# Nanobody side chains against a dinitrogenase cofactor biosynthesis domain

A phenylalanine two residues from the end of the target chain marked one edge of the site, which also spanned a leucine-and-glycine patch and an acidic stretch. The target was a bacterial dinitrogenase iron-molybdenum cofactor biosynthesis domain-containing protein, and the binder was a 113-residue nanobody. All structures and outcomes here were computed, with no affinity measured.

Target sequence: MKFAFLILGDFNEKTDRALIHGGSAQIIGVADMEEAVHVAKELCTKGIGCIELCGAFGEKGARRIIEATGNTIPIGYITHLAEQDGVYKAAFSN

Starting nanobody: DVQLQASGGGSVQAGGSLRLSCVASQNPSDFLDMGWYRQVPGSQRERVALIANDFPFYAGSVEGRFTISRDNAKNSIYLQMNNLKPEDSAVYYCRAGLRTVYWGQGTQVTVSS

Computed backbone of the complex, before any changes:
Amino acid sequence: MKFAFLILGDFNEKTDRALIHGGSAQIIGVADMEEAVHVAKELCTKGIGCIELCGAFGEKGARRIIEATGNTIPIGYITHLAEQDGVYKAAFSN
Amino acid sequence: DVQLQASGGGSVQAGGSLRLSCVASQNPSDFLDMGWYRQVPGSQRERVALIANDFPFYAGSVEGRFTISRDNAKNSIYLQMNNLKPEDSAVYYCRAGLRTVYWGQGTQVTVSS
């Protein structure tokens, strides 16, 4: 099964890509949800088996990627434990 | 339909500050992402800052100087721009992502040396 991990941030999806284990897993940086949708559709045409999303996507972002890929492959997104809410807020406030 | 109204541009000297505002026609938390782009004549628009849910992201050239924030009660996002440089001179555009991308009109920022 081939995996792709999408991270949201100050990235360019054409250049911010890394492959591991002979291409069975890859990480792709995307600049916004429009790029994320484009990349997710591209991955599906190339036979990706699963897409994992960083936490910045949230539930709304994950639902958009599920819709864009036709709800045909696993789409997951990162969450954190509730006791980490303060740590996350502090890390992303500065 | 989605409307975005950007304001707060102007002229300042290098080292100065400006705060850009973007008022949306609906609650900013309804969008998948919102952000600020800028463009100088003859160049493509470049990303400056983005907020997705509660996660802000910045271009390397502005990180530490600019802060994006959101006020859902006022249907607004902001860009606080500190320690401005002549290189920051551009037309700034507000952007919101939903099922499609929406743009506001530009607001001019001019930083003199």

Numbering runs sequentially along each chain, without an antibody scheme. Each variant was built on and compared with the best design so far, called the parent.

## 1. D33G

Binder Asp33, in CDR1, lay against target Met33 and hydrogen-bonded to its backbone. D33G gave a large loss of predicted affinity. No reliable complex emerged, perhaps because glycine had no side chain to supply either contact.

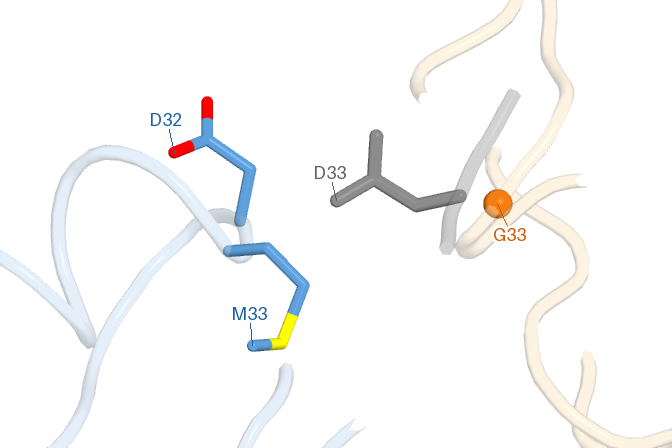
D33G near target Asp32 and Met33, with the old side chain gray, the new one orange and target residues blue. Throughout, dashed lines are the polar contacts of just the one model drawn; the text goes by what most predictions agree on, which may be fewer bonds.

## 2. F55R

Binder Phe55, in CDR2, rested on target Ala56, Tyr88 and Phe92. With F55R introduced, predicted affinity fell sharply. The binder could not be placed with confidence; a charged side chain probably suited this nonpolar patch poorly.

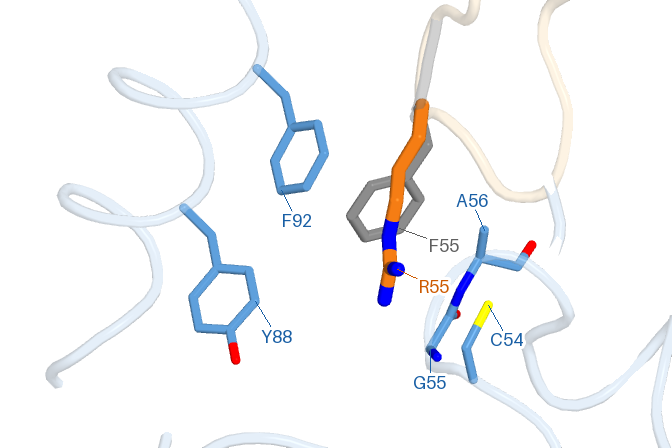
F55R laid onto the parent's pose, near target Ala56, Tyr88 and Phe92.

## 3. F55M/F57W

This variant changed binder Phe55 along with Phe57, whose CDR2 ring covered target Leu8, Gly9 and Ala56. Together, the swaps severely impaired modelled binding and left the pose uncertain. Methionine lacked a flat ring and tryptophan may have been too bulky, but neither could be blamed individually.

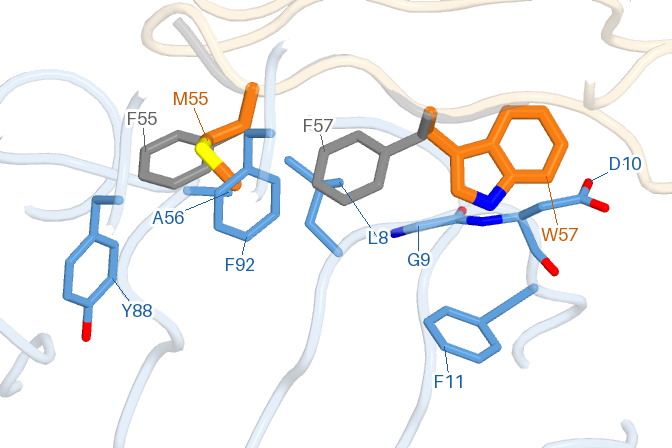
F55M/F57W laid onto the parent's pose, near target Leu8, Gly9, Ala56, Tyr88 and Phe92.

## 4. F55L

Leucine replaced the binder ring that touched target Ala56, Tyr88 and Phe92. F55L was predicted to impair binding. Leu55 kept Ala56 and Phe92 but missed Tyr88, suggesting that it filled the patch incompletely. Binder Asn53 also shifted its hydrogen bonding from the backbone of target Ala56 and Phe57 to Gly55, and binder Phe31 lost its bond to target Lys60.

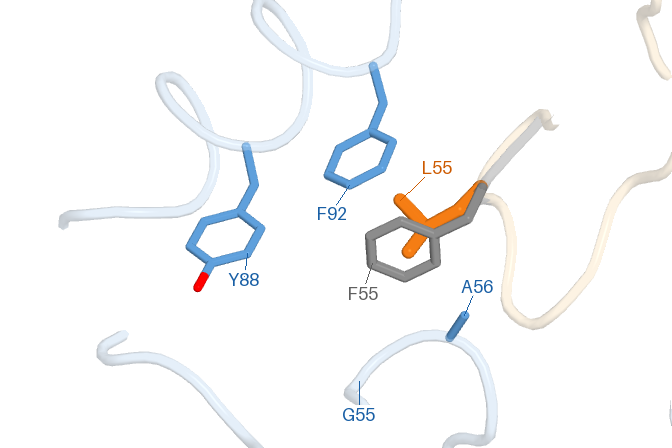
F55L near target Ala56, Tyr88 and Phe92.

## 5. D33N

Binder Asp33, the backbone partner of target Met33, became its neutral amide. In predicted binding, D33N made the binder far inferior to the parent, with no dependable pose. Since glycine had fared likewise, the carboxylate itself seemed to matter, possibly as a strong hydrogen-bond acceptor at the start of the target helix.

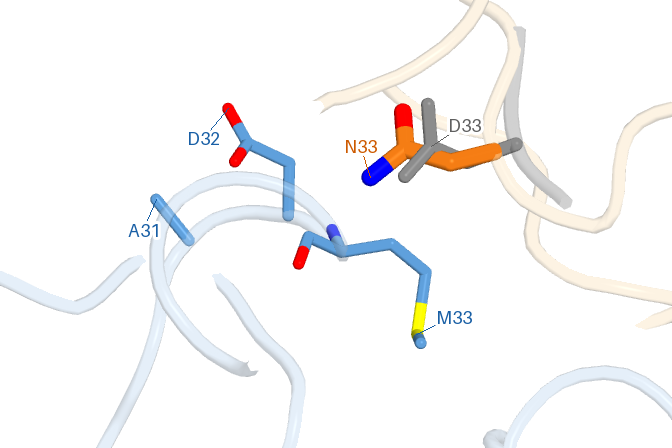
D33N laid onto the parent's pose, near target Ala31, Asp32 and Met33.

## 6. F57S

Serine replaced binder Phe57 over target Leu8, Gly9 and Ala56. The F57S variant bound worse in the model. Ser57 reached only Gly9, and binder Asn53 lost its bonds to the backbone of target Ala56 and Phe57. The ring had probably both covered the patch and steadied its own loop.

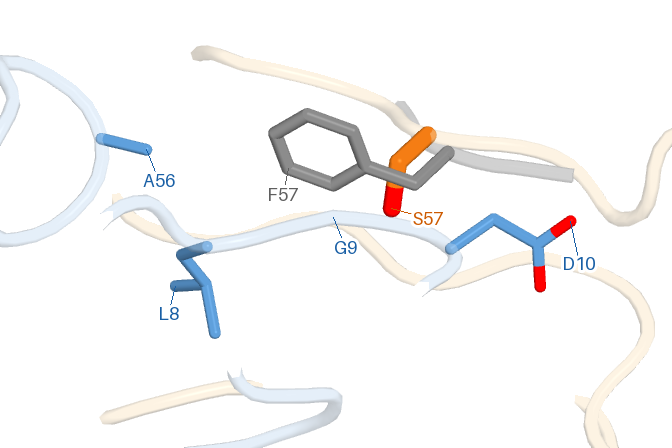
F57S near target Leu8, Gly9 and Ala56.

## 7. R99E

Binder Arg99, in CDR3, formed a salt bridge with target Glu67 but sat close to the like-charged Arg64. R99E left predicted affinity about level, and the parent stayed. Glu99 made no lasting contact, so losing an attraction and a repulsion together may have cancelled out.

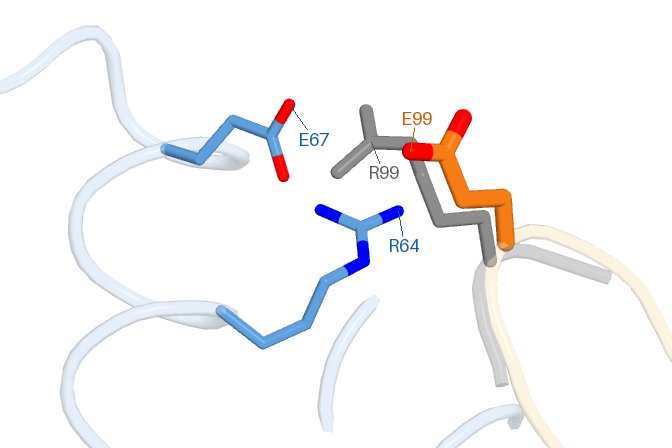
R99E near target Arg64 and Glu67.

## 8. F55A

Binder Phe55, set against target Ala56, Tyr88 and Phe92, was trimmed to a methyl group. With F55A introduced, computed affinity dropped steeply and no convincing complex formed. Set beside the milder loss with leucine, this suggested a need for substantial nonpolar bulk.

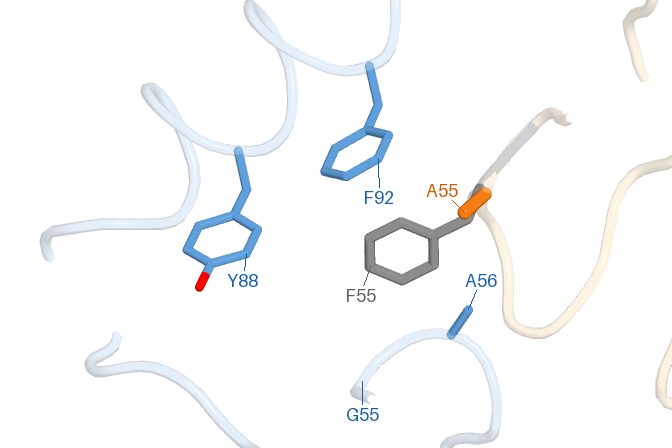
F55A laid onto the parent's pose, near target Ala56, Tyr88 and Phe92.

## 9. A59Y

Binder Ala59, in CDR2, only grazed target Asp10. A59Y improved predicted binding, and the variant became the parent. Tyr59 lay across target Asp10 and Ala31 and hydrogen-bonded to the Ala31 backbone, apparently filling unused space with its ring and anchoring it with its hydroxyl. Binder Arg47 also gained a salt bridge to target Asp32, although binder Asp33 now sat near that same negative charge.

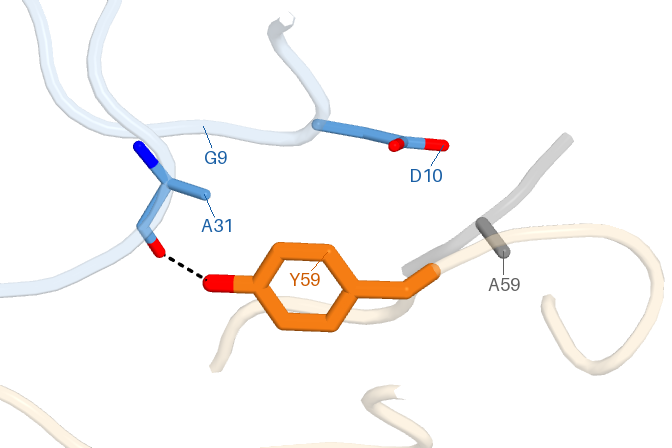
A59Y near target Gly9, Asp10 and Ala31.

## 10. F31L

Binder Phe31, in CDR1, used its backbone to hydrogen-bond to target Lys60. F31L was predicted to weaken binding. Leu31 merely brushed Lys60, and binder Pro56 came away from target Phe92. Because leucine offered the same backbone atoms, the ring had probably helped hold the loop in position.

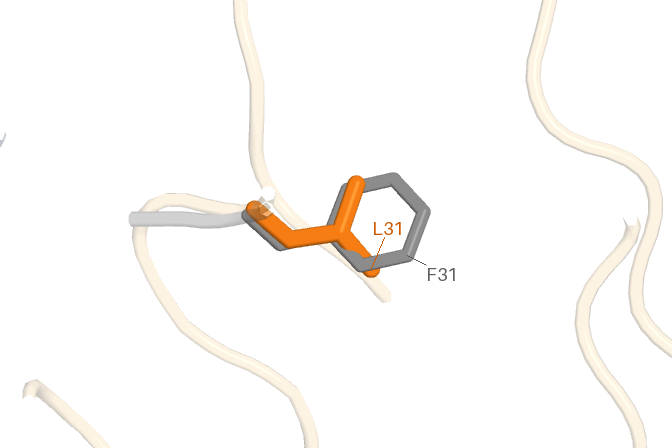
F31L, with no target residue close enough to be drawn.

## 11. F57Q

Glutamine took the place of the binder ring on target Leu8, Gly9 and Ala56. By the prediction, F57Q left the binder far inferior to the parent. Gln57 only skimmed those residues, and binder Phe55 lost target Tyr88. As with serine, a polar group seemed a poor cover for this patch, though the contacts did not fully explain the steeper loss.

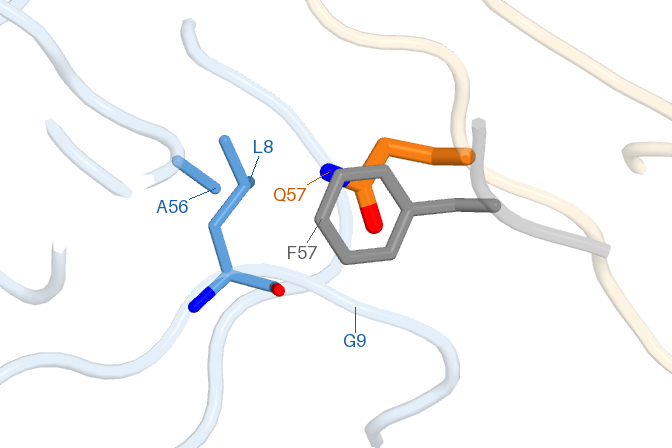
F57Q near target Leu8, Gly9 and Ala56.

## 12. Y58N

Binder Tyr58, in CDR2, made only glancing contact with target Asp10. The Y58N variant was expected to bind about equally and was not kept. Asn58 lightly touched target Asp10 and Asn94, while binder Asn53 switched backbone partners. The ring had apparently contributed little in this parent.

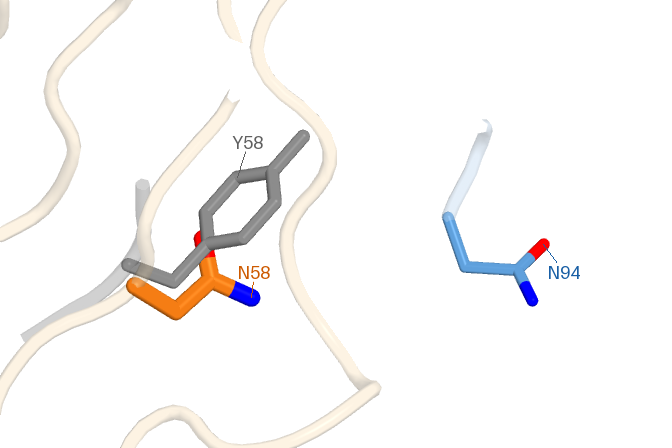
Y58N near target Asn94.

## 13. F57D

Aspartate replaced binder Phe57 against target Leu8, Gly9 and Ala56. D57 in place of the ring gave a large loss of predicted affinity, with no trustworthy pose. Burying a carboxylate on a nonpolar surface was probably costly, and nearby target Asp10 may have repelled it.

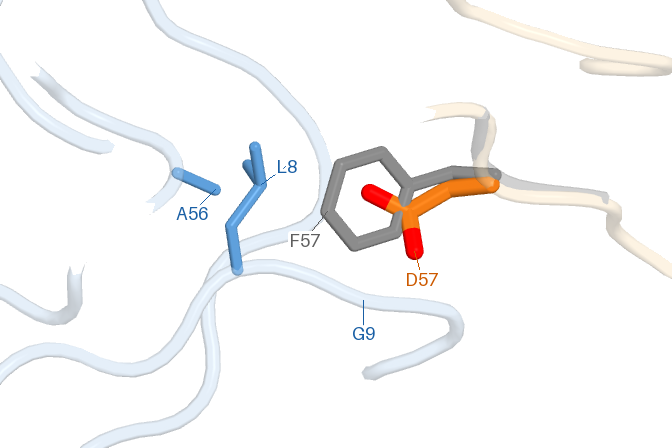
F57D laid onto the parent's pose, near target Leu8, Gly9 and Ala56.

## 14. F55Y/R95L

Binder Phe55 touched target Ala56, Tyr88 and Phe92, while binder Arg95, in CDR3, formed salt bridges with target Asp32 and Glu34. With F55Y/R95L introduced, predicted affinity fell. Tyr55 preserved the ring's contacts, whereas Leu95 had no stable partner. The lost salt bridges were the likelier cause, but neither swap was tested alone.

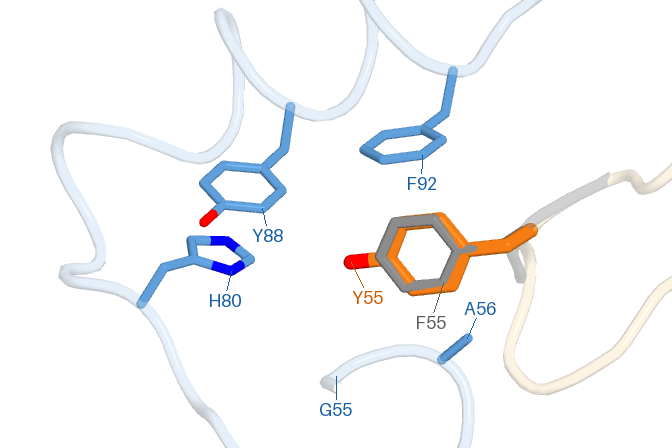
The F55Y swap near target Ala56, Tyr88 and Phe92.

## 15. P56Y

Binder Pro56, in CDR2, leaned on target Phe92. P56Y improved modelled binding and was carried forward with A59Y. Residue 56 now made a backbone-to-backbone hydrogen bond with Phe92, and its ring lay on target Ser93 and Asn94. Binder framework residues Thr67 and Ile68 also reached Asn94. The gain plausibly came from engaging the target's tail, helped by a backbone NH that proline lacked.

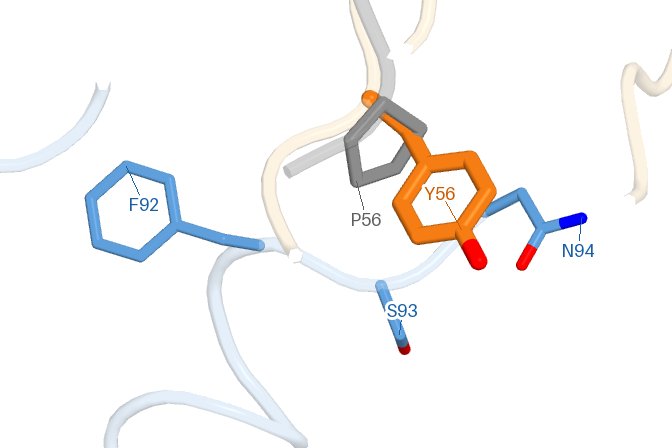
P56Y near target Phe92, Ser93 and Asn94.

## 16. R99Y

Tyrosine replaced binder Arg99, the salt-bridge partner of target Glu67. R99Y made little difference to predicted binding and was not adopted here. Tyr99 settled against target Arg64, perhaps trading the salt bridge for packing of similar worth. As with glutamate, the position proved tolerant.

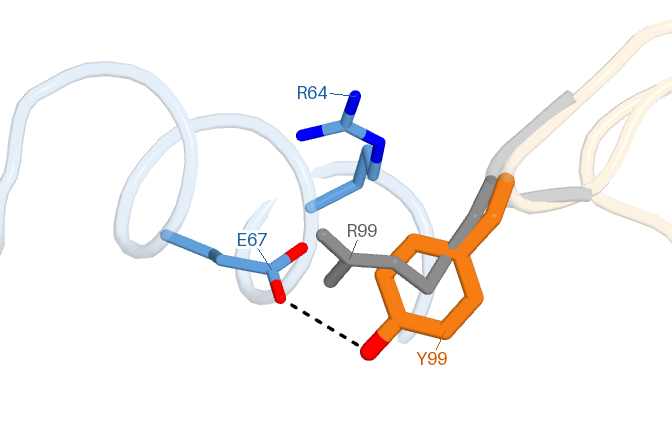
R99Y near target Arg64 and Glu67.

## 17. Y56T

Binder Tyr56 was bonded to the backbone of target Phe92 and rested on Ser93 and Asn94. In computed binding, Y56T made the binder inferior to the parent. Thr56 held no persistent contact despite having a backbone NH. Removing proline therefore seemed insufficient, and the large ring was probably what secured the tail.

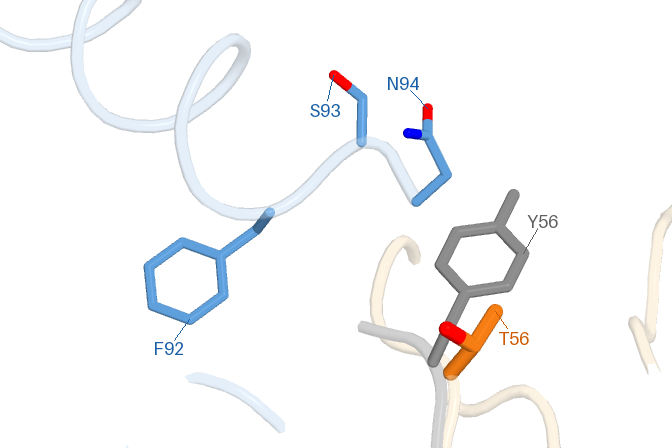
Y56T near target Phe92, Ser93 and Asn94.

## 18. G97D/R99Y

In CDR3, binder Gly97 had no regular target contact, and Arg99 paired with target Glu67. The G97D/R99Y variant was predicted to bind better and became the parent. Tyr99 lay on target Arg64 and Glu67, while Asp97 only brushed target Met33 and Glu34. R99Y alone had been neutral on the same parent, which pointed to G97D, at least alongside Tyr99. Its contacts did not explain the gain, though replacing glycine may have stiffened the loop.

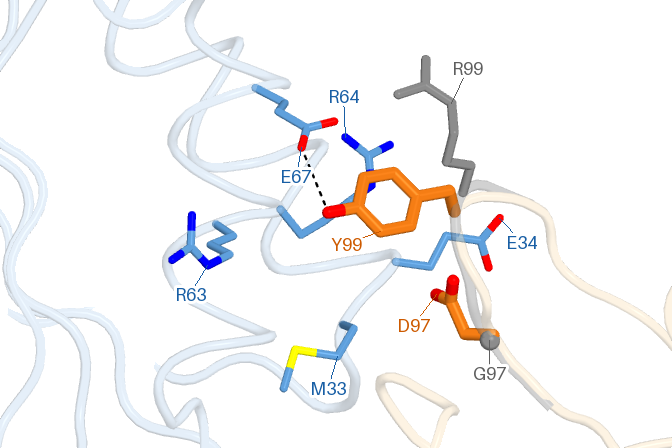
G97D/R99Y near target Met33, Glu34, Arg64 and Glu67.

## The resulting design

The best design carried P56Y/A59Y/G97D/R99Y. It had a confidently modelled interface and was predicted to bind far better than the starting nanobody.

Final sequence: DVQLQASGGGSVQAGGSLRLSCVASQNPSDFLDMGWYRQVPGSQRERVALIANDFYFYYGSVEGRFTISRDNAKNSIYLQMNNLKPEDSAVYYCRADLYTVYWGQGTQVTVSS

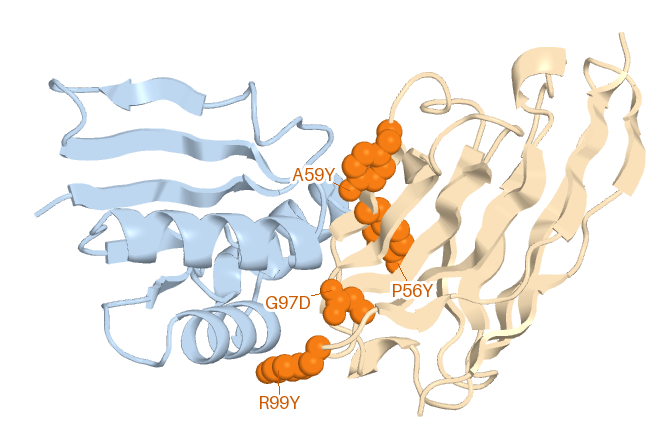
The final complex, with the target pale blue, the binder pale orange and the changed side chains as orange spheres.

## What the target asked of a binder

The predictions favored an aromatic CDR2. Binder Phe55 suited the patch around target Ala56 and Phe92, and binder Phe57 suited target Leu8, Gly9 and Ala56. Every single swap at either position lowered predicted affinity, so small, polar or charged replacements there looked best avoided. Tyr55 remained an open question.

Tyrosines were favored at the edges: binder Tyr59 for target Asp10 and the Ala31 backbone, and binder Tyr56 for the tail. In the final model, Tyr56 retained its packing on target Asn94 but not its backbone bond to Phe92.

In CDR1, the models favored keeping binder Asp33 against the backbone of target Met33, despite the neighboring negative charge, and preferred phenylalanine to leucine at binder position 31. Binder Arg47 and Arg95 complemented target Asp32, Glu34 and Glu35, although neither was tested alone. Binder positions 58 and 99 tolerated the swaps tried, and Asp97 was favored in the company of Tyr99.